User: The target is bacterial serine acetyltransferase: MNAIKLYRIGHWFYKRRIPIIPRLIYYLIYLIYNASIPMAAEIGEGTKFGYGGMGVVVHSNCRIGRKVYIAQQVTIGARRAPWHGVPVIEDNCFIGVGAKLLGPIHIGTGSVIGANAVVVHDVPPHSVVAGVPARVIRKDIKIEDYYDWSALWGR

The starting minibinder is: SDDEDVDRFFRKLRERGVDVEVDRRELRKVLRAARKFGFKSPDAILDAFERFMESDSDEDLFKFFAFVYKYGGKDAFLVLLAVLVAFQLAN

Co-folded model of the target and the binder:
Amino acid sequence: MNAIKLYRIGHWFYKRRIPIIPRLIYYLIYLIYNASIPMAAEIGEGTKFGYGGMGVVVHSNCRIGRKVYIAQQVTIGARRAPWHGVPVIEDNCFIGVGAKLLGPIHIGTGSVIGANAVVVHDVPPHSVVAGVPARVIRKDIKIEDYYDWSALWGR
Amino acid sequence: SDDEDVDRFFRKLRERGVDVEVDRRELRKVLRAARKFGFKSPDAILDAFERFMESDSDEDLFKFFAFVYKYGGKDAFLVLLAVLVAFQLAN
């Protein structure tokens, strides 16, 4: 069970500028999965949500790469002024439970965001960040050493 | 017949552990649309759903959803979507 499947359908309709279906699917995701996943958000192939997307909030302007795992209760959003941007998440990242990714930040490929981290600065590739505010605690990592990465993309 | 196709479709759903109740009239429209779209049998829709669950992209399945909306209308589209949701919940 995963909201990403309905998102793929709704996003396909959204890109073709069909007005009713994307809105309908957005609300179905909200009601069924308890997630706010706008059809305008760009989410790369292979990306999926923990617990189907429970408690996940994504900003409509966000760009999320391929094979990103987004755990439950994650917020990917803007910050209030003076920051006007939203996060960009590169490919092959693991976003830990309850993490808050806020503002105009880039999450470098192959990186791990620790549970309940508050990320307000860019994250280098192949790094682990944790804490409030999040800081780099490991560099030059292989994501498969931290998680059963191949099992995440299975059935 | 259309009713035989609907009965077969529900049987195949139950075989896959999917339990859903939908308007039979609208499901008939979905199955007619499926034949016109090029599905060889009603249960080929479920095979496409299985492939979609294993893959993140299926352009032909998305085109089929659009075809059902155009050919069968809003309610037929919602029935097809409800079947997909039920299919996903059972897996």

All structures and binding outcomes here are computed predictions of the interface, untested by experiment. What does the binder change Leu84Phe do?

Advisor: Leu84Phe is predicted to boost binding greatly. On binder helix 5, leucine only grazes the target's Ile9, whereas phenylalanine rests against Lys5, Leu6 and Ile9. The larger ring probably covers a nonpolar patch that leucine can hardly reach. This design becomes the running best.

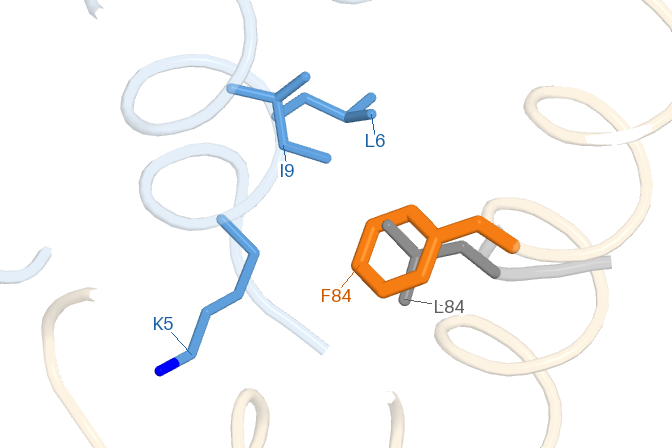
Leu84Phe beside target Lys5, Leu6 and Ile9, with the old side chain gray, the new one orange and target residues blue. Each close-up shows one of several predicted models, with close polar atoms joined by dashes; the text follows the consensus of the predictions, so the two can differ.

User: What about adding Phe52Tyr and Ala66Val together?

Advisor: With Phe52Tyr and Ala66Val, predicted affinity decreases sharply. In the running best, Phe52 on helix 3 lies against target Lys5, Arg8 and Ile9, while Ala66 on helix 4 meets target Trp12 and Phe13. The variant cannot be placed reliably, so its contacts are unknown. A buried hydroxyl or a branched valine in a helix could be costly, but neither can be singled out. Both are dropped.

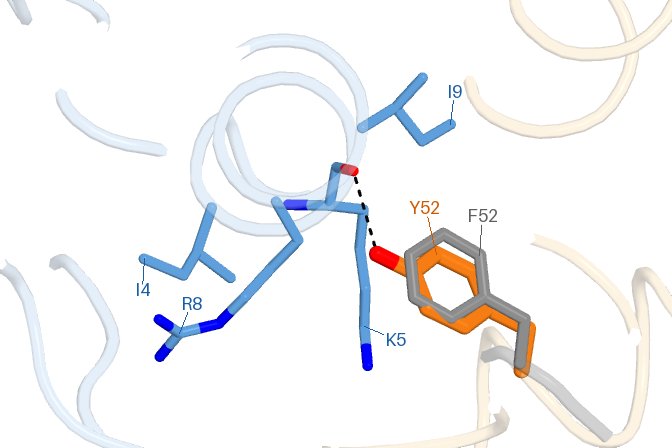
Phe52Tyr with target Ile4, Lys5, Arg8 and Ile9.

User: How does Asp56His fare?

Advisor: Asp56His is expected to hurt badly and is not kept. The binder's loop residue Asp56 hydrogen-bonds to the backbone of target Gly46, although it also sits against the like-charged Glu45. With histidine, no dependable arrangement of the complex emerges. A compact hydrogen-bond acceptor may matter more here than relief from charge repulsion.

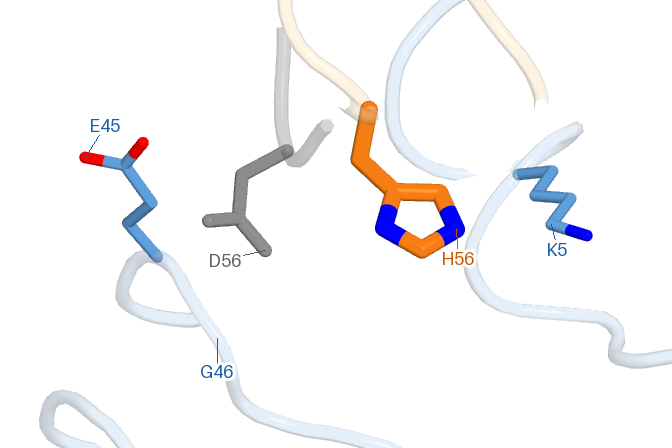
Asp56His with target Lys5, Glu45 and Gly46.

User: And Phe62Asp with Ala66Met?

Advisor: The design with Phe62Asp and Ala66Met is expected to be a far weaker binder, so the running best stands. Phe62 on helix 4 normally touches target Arg8, Ile9 and Trp12, and Ala66 shares that tryptophan. The new interface is too uncertain to describe. A charge against nonpolar side chains, crowding by methionine, or both could be responsible.

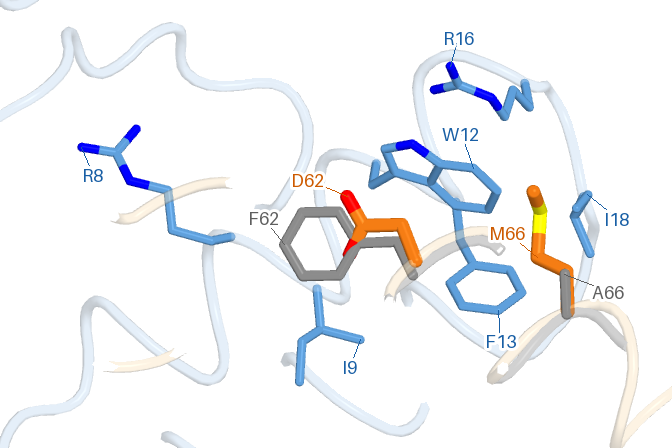
Phe62Asp and Ala66Met laid onto the earlier design's pose, with target Arg8, Ile9, Trp12 and Phe13.

User: What happens with Gln88Ile?

Advisor: Gln88Ile is predicted to diminish binding. Gln88 on helix 5 touches target Met1 and Lys5 and hydrogen-bonds to Tyr33. Isoleucine keeps Met1 and reaches Leu6, but its side chain cannot form that bond. The new nonpolar contact apparently fails to repay the loss, and glutamine stays.

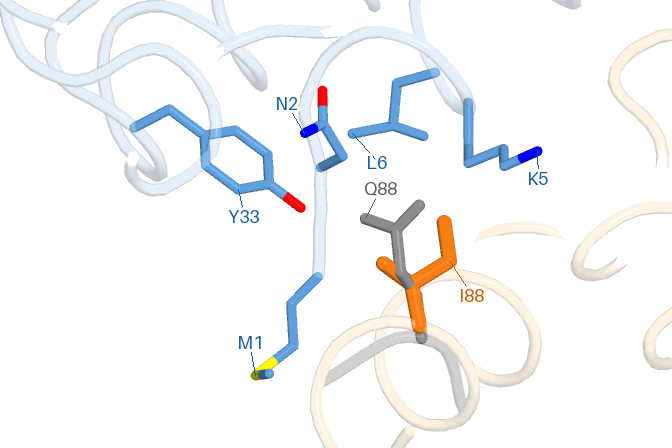
Gln88Ile with target Met1, Asn2, Lys5, Leu6 and Tyr33.

User: What does Val85Phe do?

Advisor: The Val85Phe design is predicted to bind more weakly. Val85 on helix 5 contacts target Leu6 and Ile32, while phenylalanine retains only Ile32. Binder Met53 also loses target Lys5, and binder Leu81 loses target Leu28, suggesting that the ring nudges the surfaces out of register. Valine is retained.

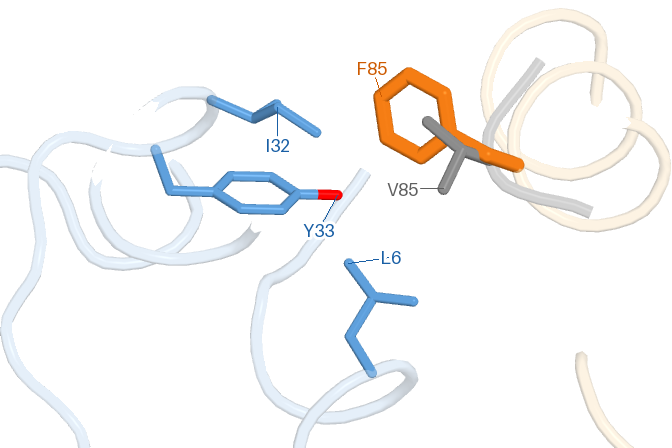
Val85Phe with target Leu6, Ile32 and Tyr33.

User: How about Phe62Ala?

Advisor: Phe62Ala leaves predicted affinity about the same. Alanine keeps target Trp12 but gives up Arg8 and Ile9, and the binder's Phe52 loses its packing too. Meanwhile, binder Asp58 gains a salt bridge to target Lys5, and binder Asp56 gains a hydrogen bond between its backbone and that of target Gly46. These polar gains may offset the losses. The running best keeps Phe62.

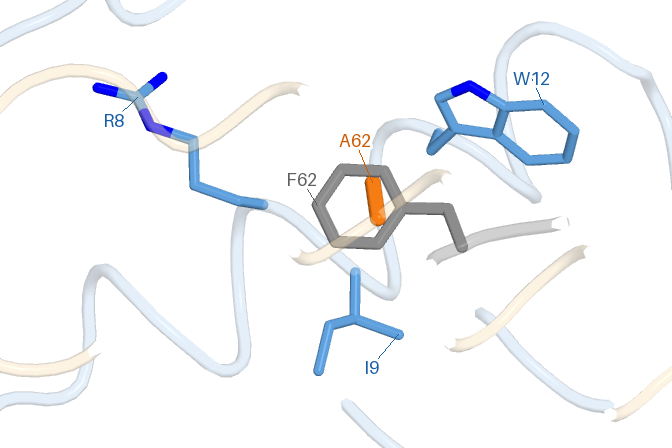
Phe62Ala with target Arg8, Ile9 and Trp12.

User: What comes of Glu59Asp with Leu81Ser?

Advisor: Together, Glu59Asp and Leu81Ser are predicted to diminish binding severely. Glu59 on helix 4 lies against target Trp12, hydrogen-bonds to it and forms a salt bridge with Arg16. The shorter aspartate only brushes Trp12. On helix 5, Leu81 rests on target Leu28, which the small, polar serine scarcely reaches. Either loss of reach could explain the result, and neither change is kept.

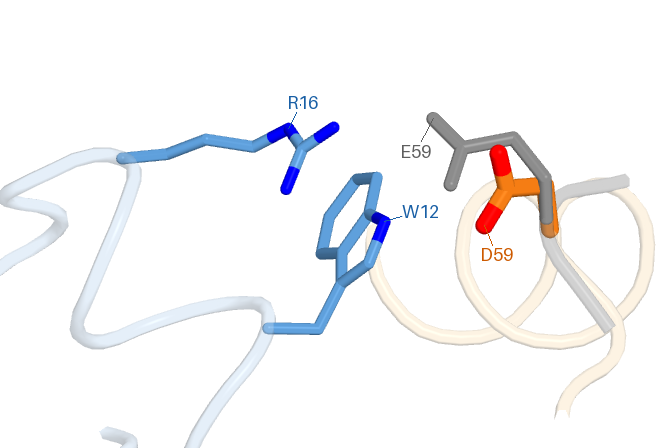
Glu59Asp with target Trp12 and Arg16.

User: What about Leu89Lys?

Advisor: Predicted affinity increases with Leu89Lys. Both side chains, near the end of helix 5, touch target Met1, so the contacts do not explain the gain. Possibly lysine's carbon chain preserves the packing while its charged tip suits the surrounding water. Lys89 joins Phe84 in the running best.

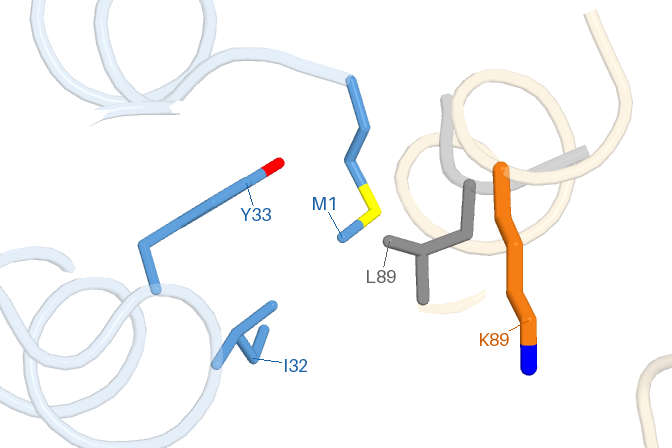
Leu89Lys with target Met1, Ile32 and Tyr33.

User: And Tyr69Leu?

Advisor: Tyr69Leu is expected to make little difference. From helix 4, either residue leans on target Ile21, so this contact seems to need neither an aromatic ring nor a hydroxyl. Tyr69 stays.

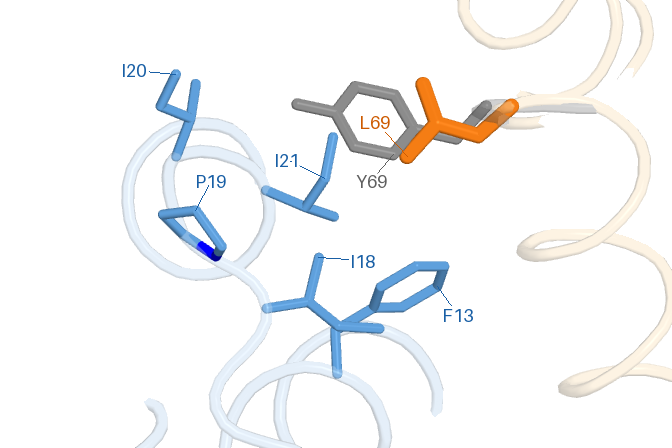
Tyr69Leu with target Phe13, Ile18, Pro19, Ile20 and Ile21.

User: How do Ala66Phe and Lys74Leu fare together?

Advisor: With Ala66Phe and Lys74Leu, the design is predicted to bind more tightly. Phe66 keeps alanine's contacts with target Trp12 and Phe13 and extends to Ile18. On helix 5, Lys74 has no lasting contact with the target, whereas Leu74 lightly touches its Ile21 and Leu24. Both changes bring nonpolar surface toward a nonpolar region, but this design alone cannot divide the credit. Both enter the running best.

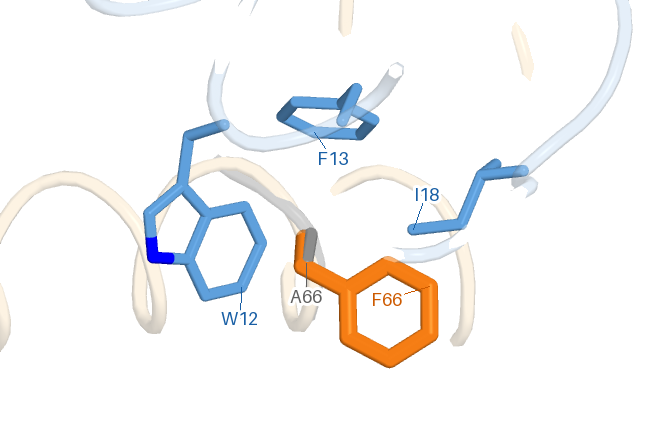
Ala66Phe with target Trp12, Phe13 and Ile18.

User: What does Phe62Lys do?

Advisor: Phe62Lys is expected to hurt. Lysine still meets target Ile9 and Trp12 but loses Arg8. Nearby contacts rearrange, with binder Asp56 gaining a salt bridge to target Lys5. Since alanine is tolerated here, losing the ring is probably not the whole cause. More likely, a positive charge sits poorly on this nonpolar patch beside the target's Arg8. Phe62 remains.

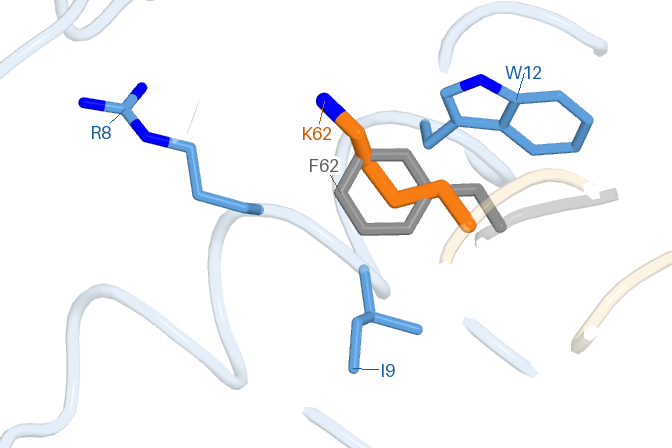
Phe62Lys with target Arg8, Ile9 and Trp12.

User: What if Phe66Ala restores the original residue there?

Advisor: Predicted binding is essentially unchanged by Phe66Ala. Alanine still touches target Trp12 and Phe13, and binder Tyr69 takes over the contact with target Ile18. Because this design retains Leu74, it suggests that Lys74Leu supplies much of the pair's benefit, despite its faint contacts. The running best keeps Phe66.

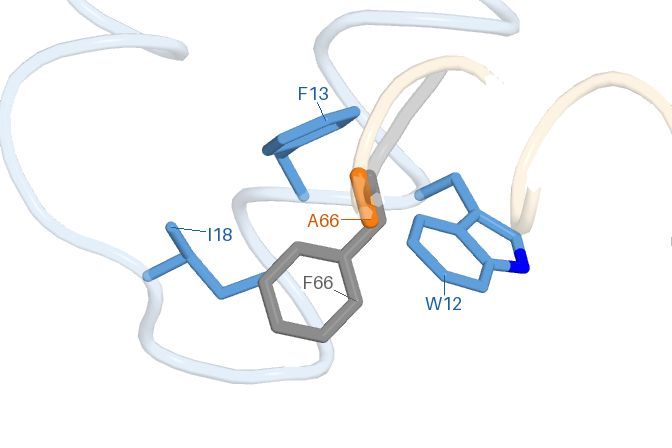
Phe66Ala with target Trp12, Phe13 and Ile18.

User: What about Arg8Glu in the binder?

Advisor: Arg8Glu is expected to neither help nor hurt. Neither residue at this helix 1 position makes a persistent contact with the target, which probably explains why reversing the charge matters so little. It is not carried forward.

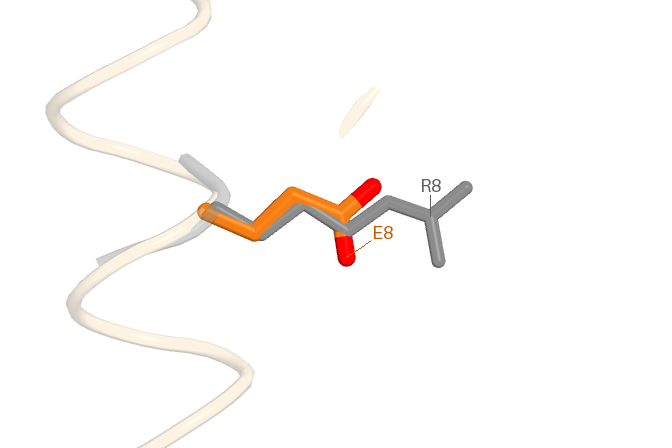
Arg8Glu on the binder, with no target residue close enough to draw.

User: And Ala33Ile?

Advisor: Predicted affinity holds about level with Ala33Ile. This helix 2 position does not engage the target before or after the change. Elsewhere, binder Met53 gains a backbone hydrogen bond to target Lys5, and binder Tyr69 reaches target Ile18, without evident benefit. Ala33 stays.

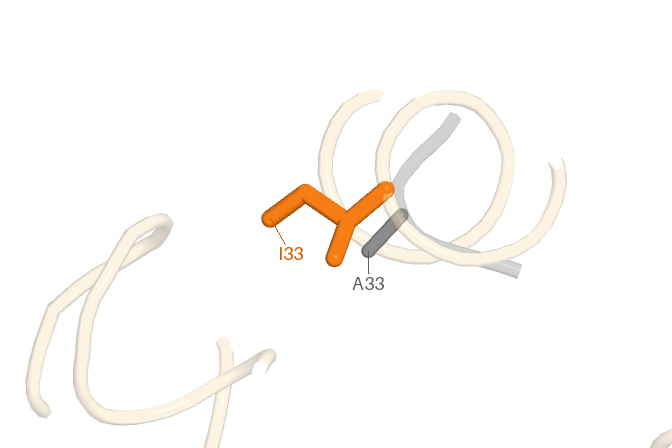
Ala33Ile on the binder, with no target residue near enough to show.

User: Which design is best overall?

Advisor: The design carrying Ala66Phe, Lys74Leu, Leu84Phe and Leu89Lys is expected to be a far stronger binder than the start, and its interface is modelled with confidence.

Its sequence is: SDDEDVDRFFRKLRERGVDVEVDRRELRKVLRAARKFGFKSPDAILDAFERFMESDSDEDLFKFFFFVYKYGGLDAFLVLLAVFVAFQKAN

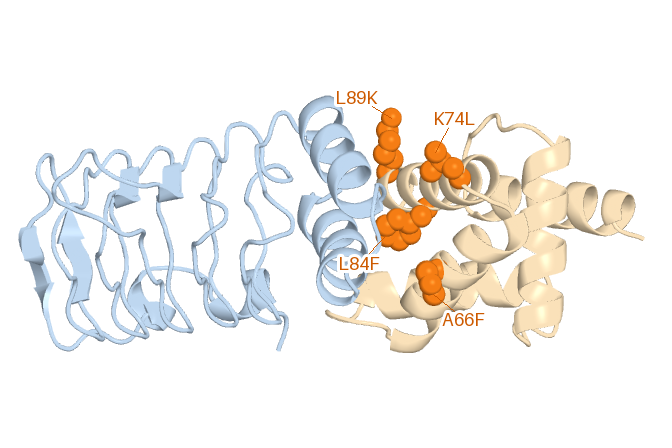
The whole final complex, with the target pale blue, the binder pale orange and side chains that differ from the start as orange spheres.

User: What does this target want from a binder?

Advisor: The predictions favor nonpolar coverage of the target helix running from Lys5 to Phe13. The clearest gain comes from a large aromatic side chain at binder position 84, alongside the packing of Phe52, Phe62, Phe65 and Phe77. They also favor compact valine at 85, lysine at 89 and probably leucine at 74. Position 62 accepts alanine or phenylalanine, as does 66, and 69 accepts leucine or tyrosine.

Around that core, the predictions favor polar side chains with the reach to meet their partners: binder Asp56 for the target's Gly46 backbone, Gln88 for target Tyr33, and probably Glu59 for target Trp12 and Arg16.

They argue against histidine at 56, lysine at 62, phenylalanine at 85 and isoleucine at 88. They also disfavor Phe52Tyr with Ala66Val, Phe62Asp with Ala66Met, and Glu59Asp with Leu81Ser, though these changes can be judged only as pairs.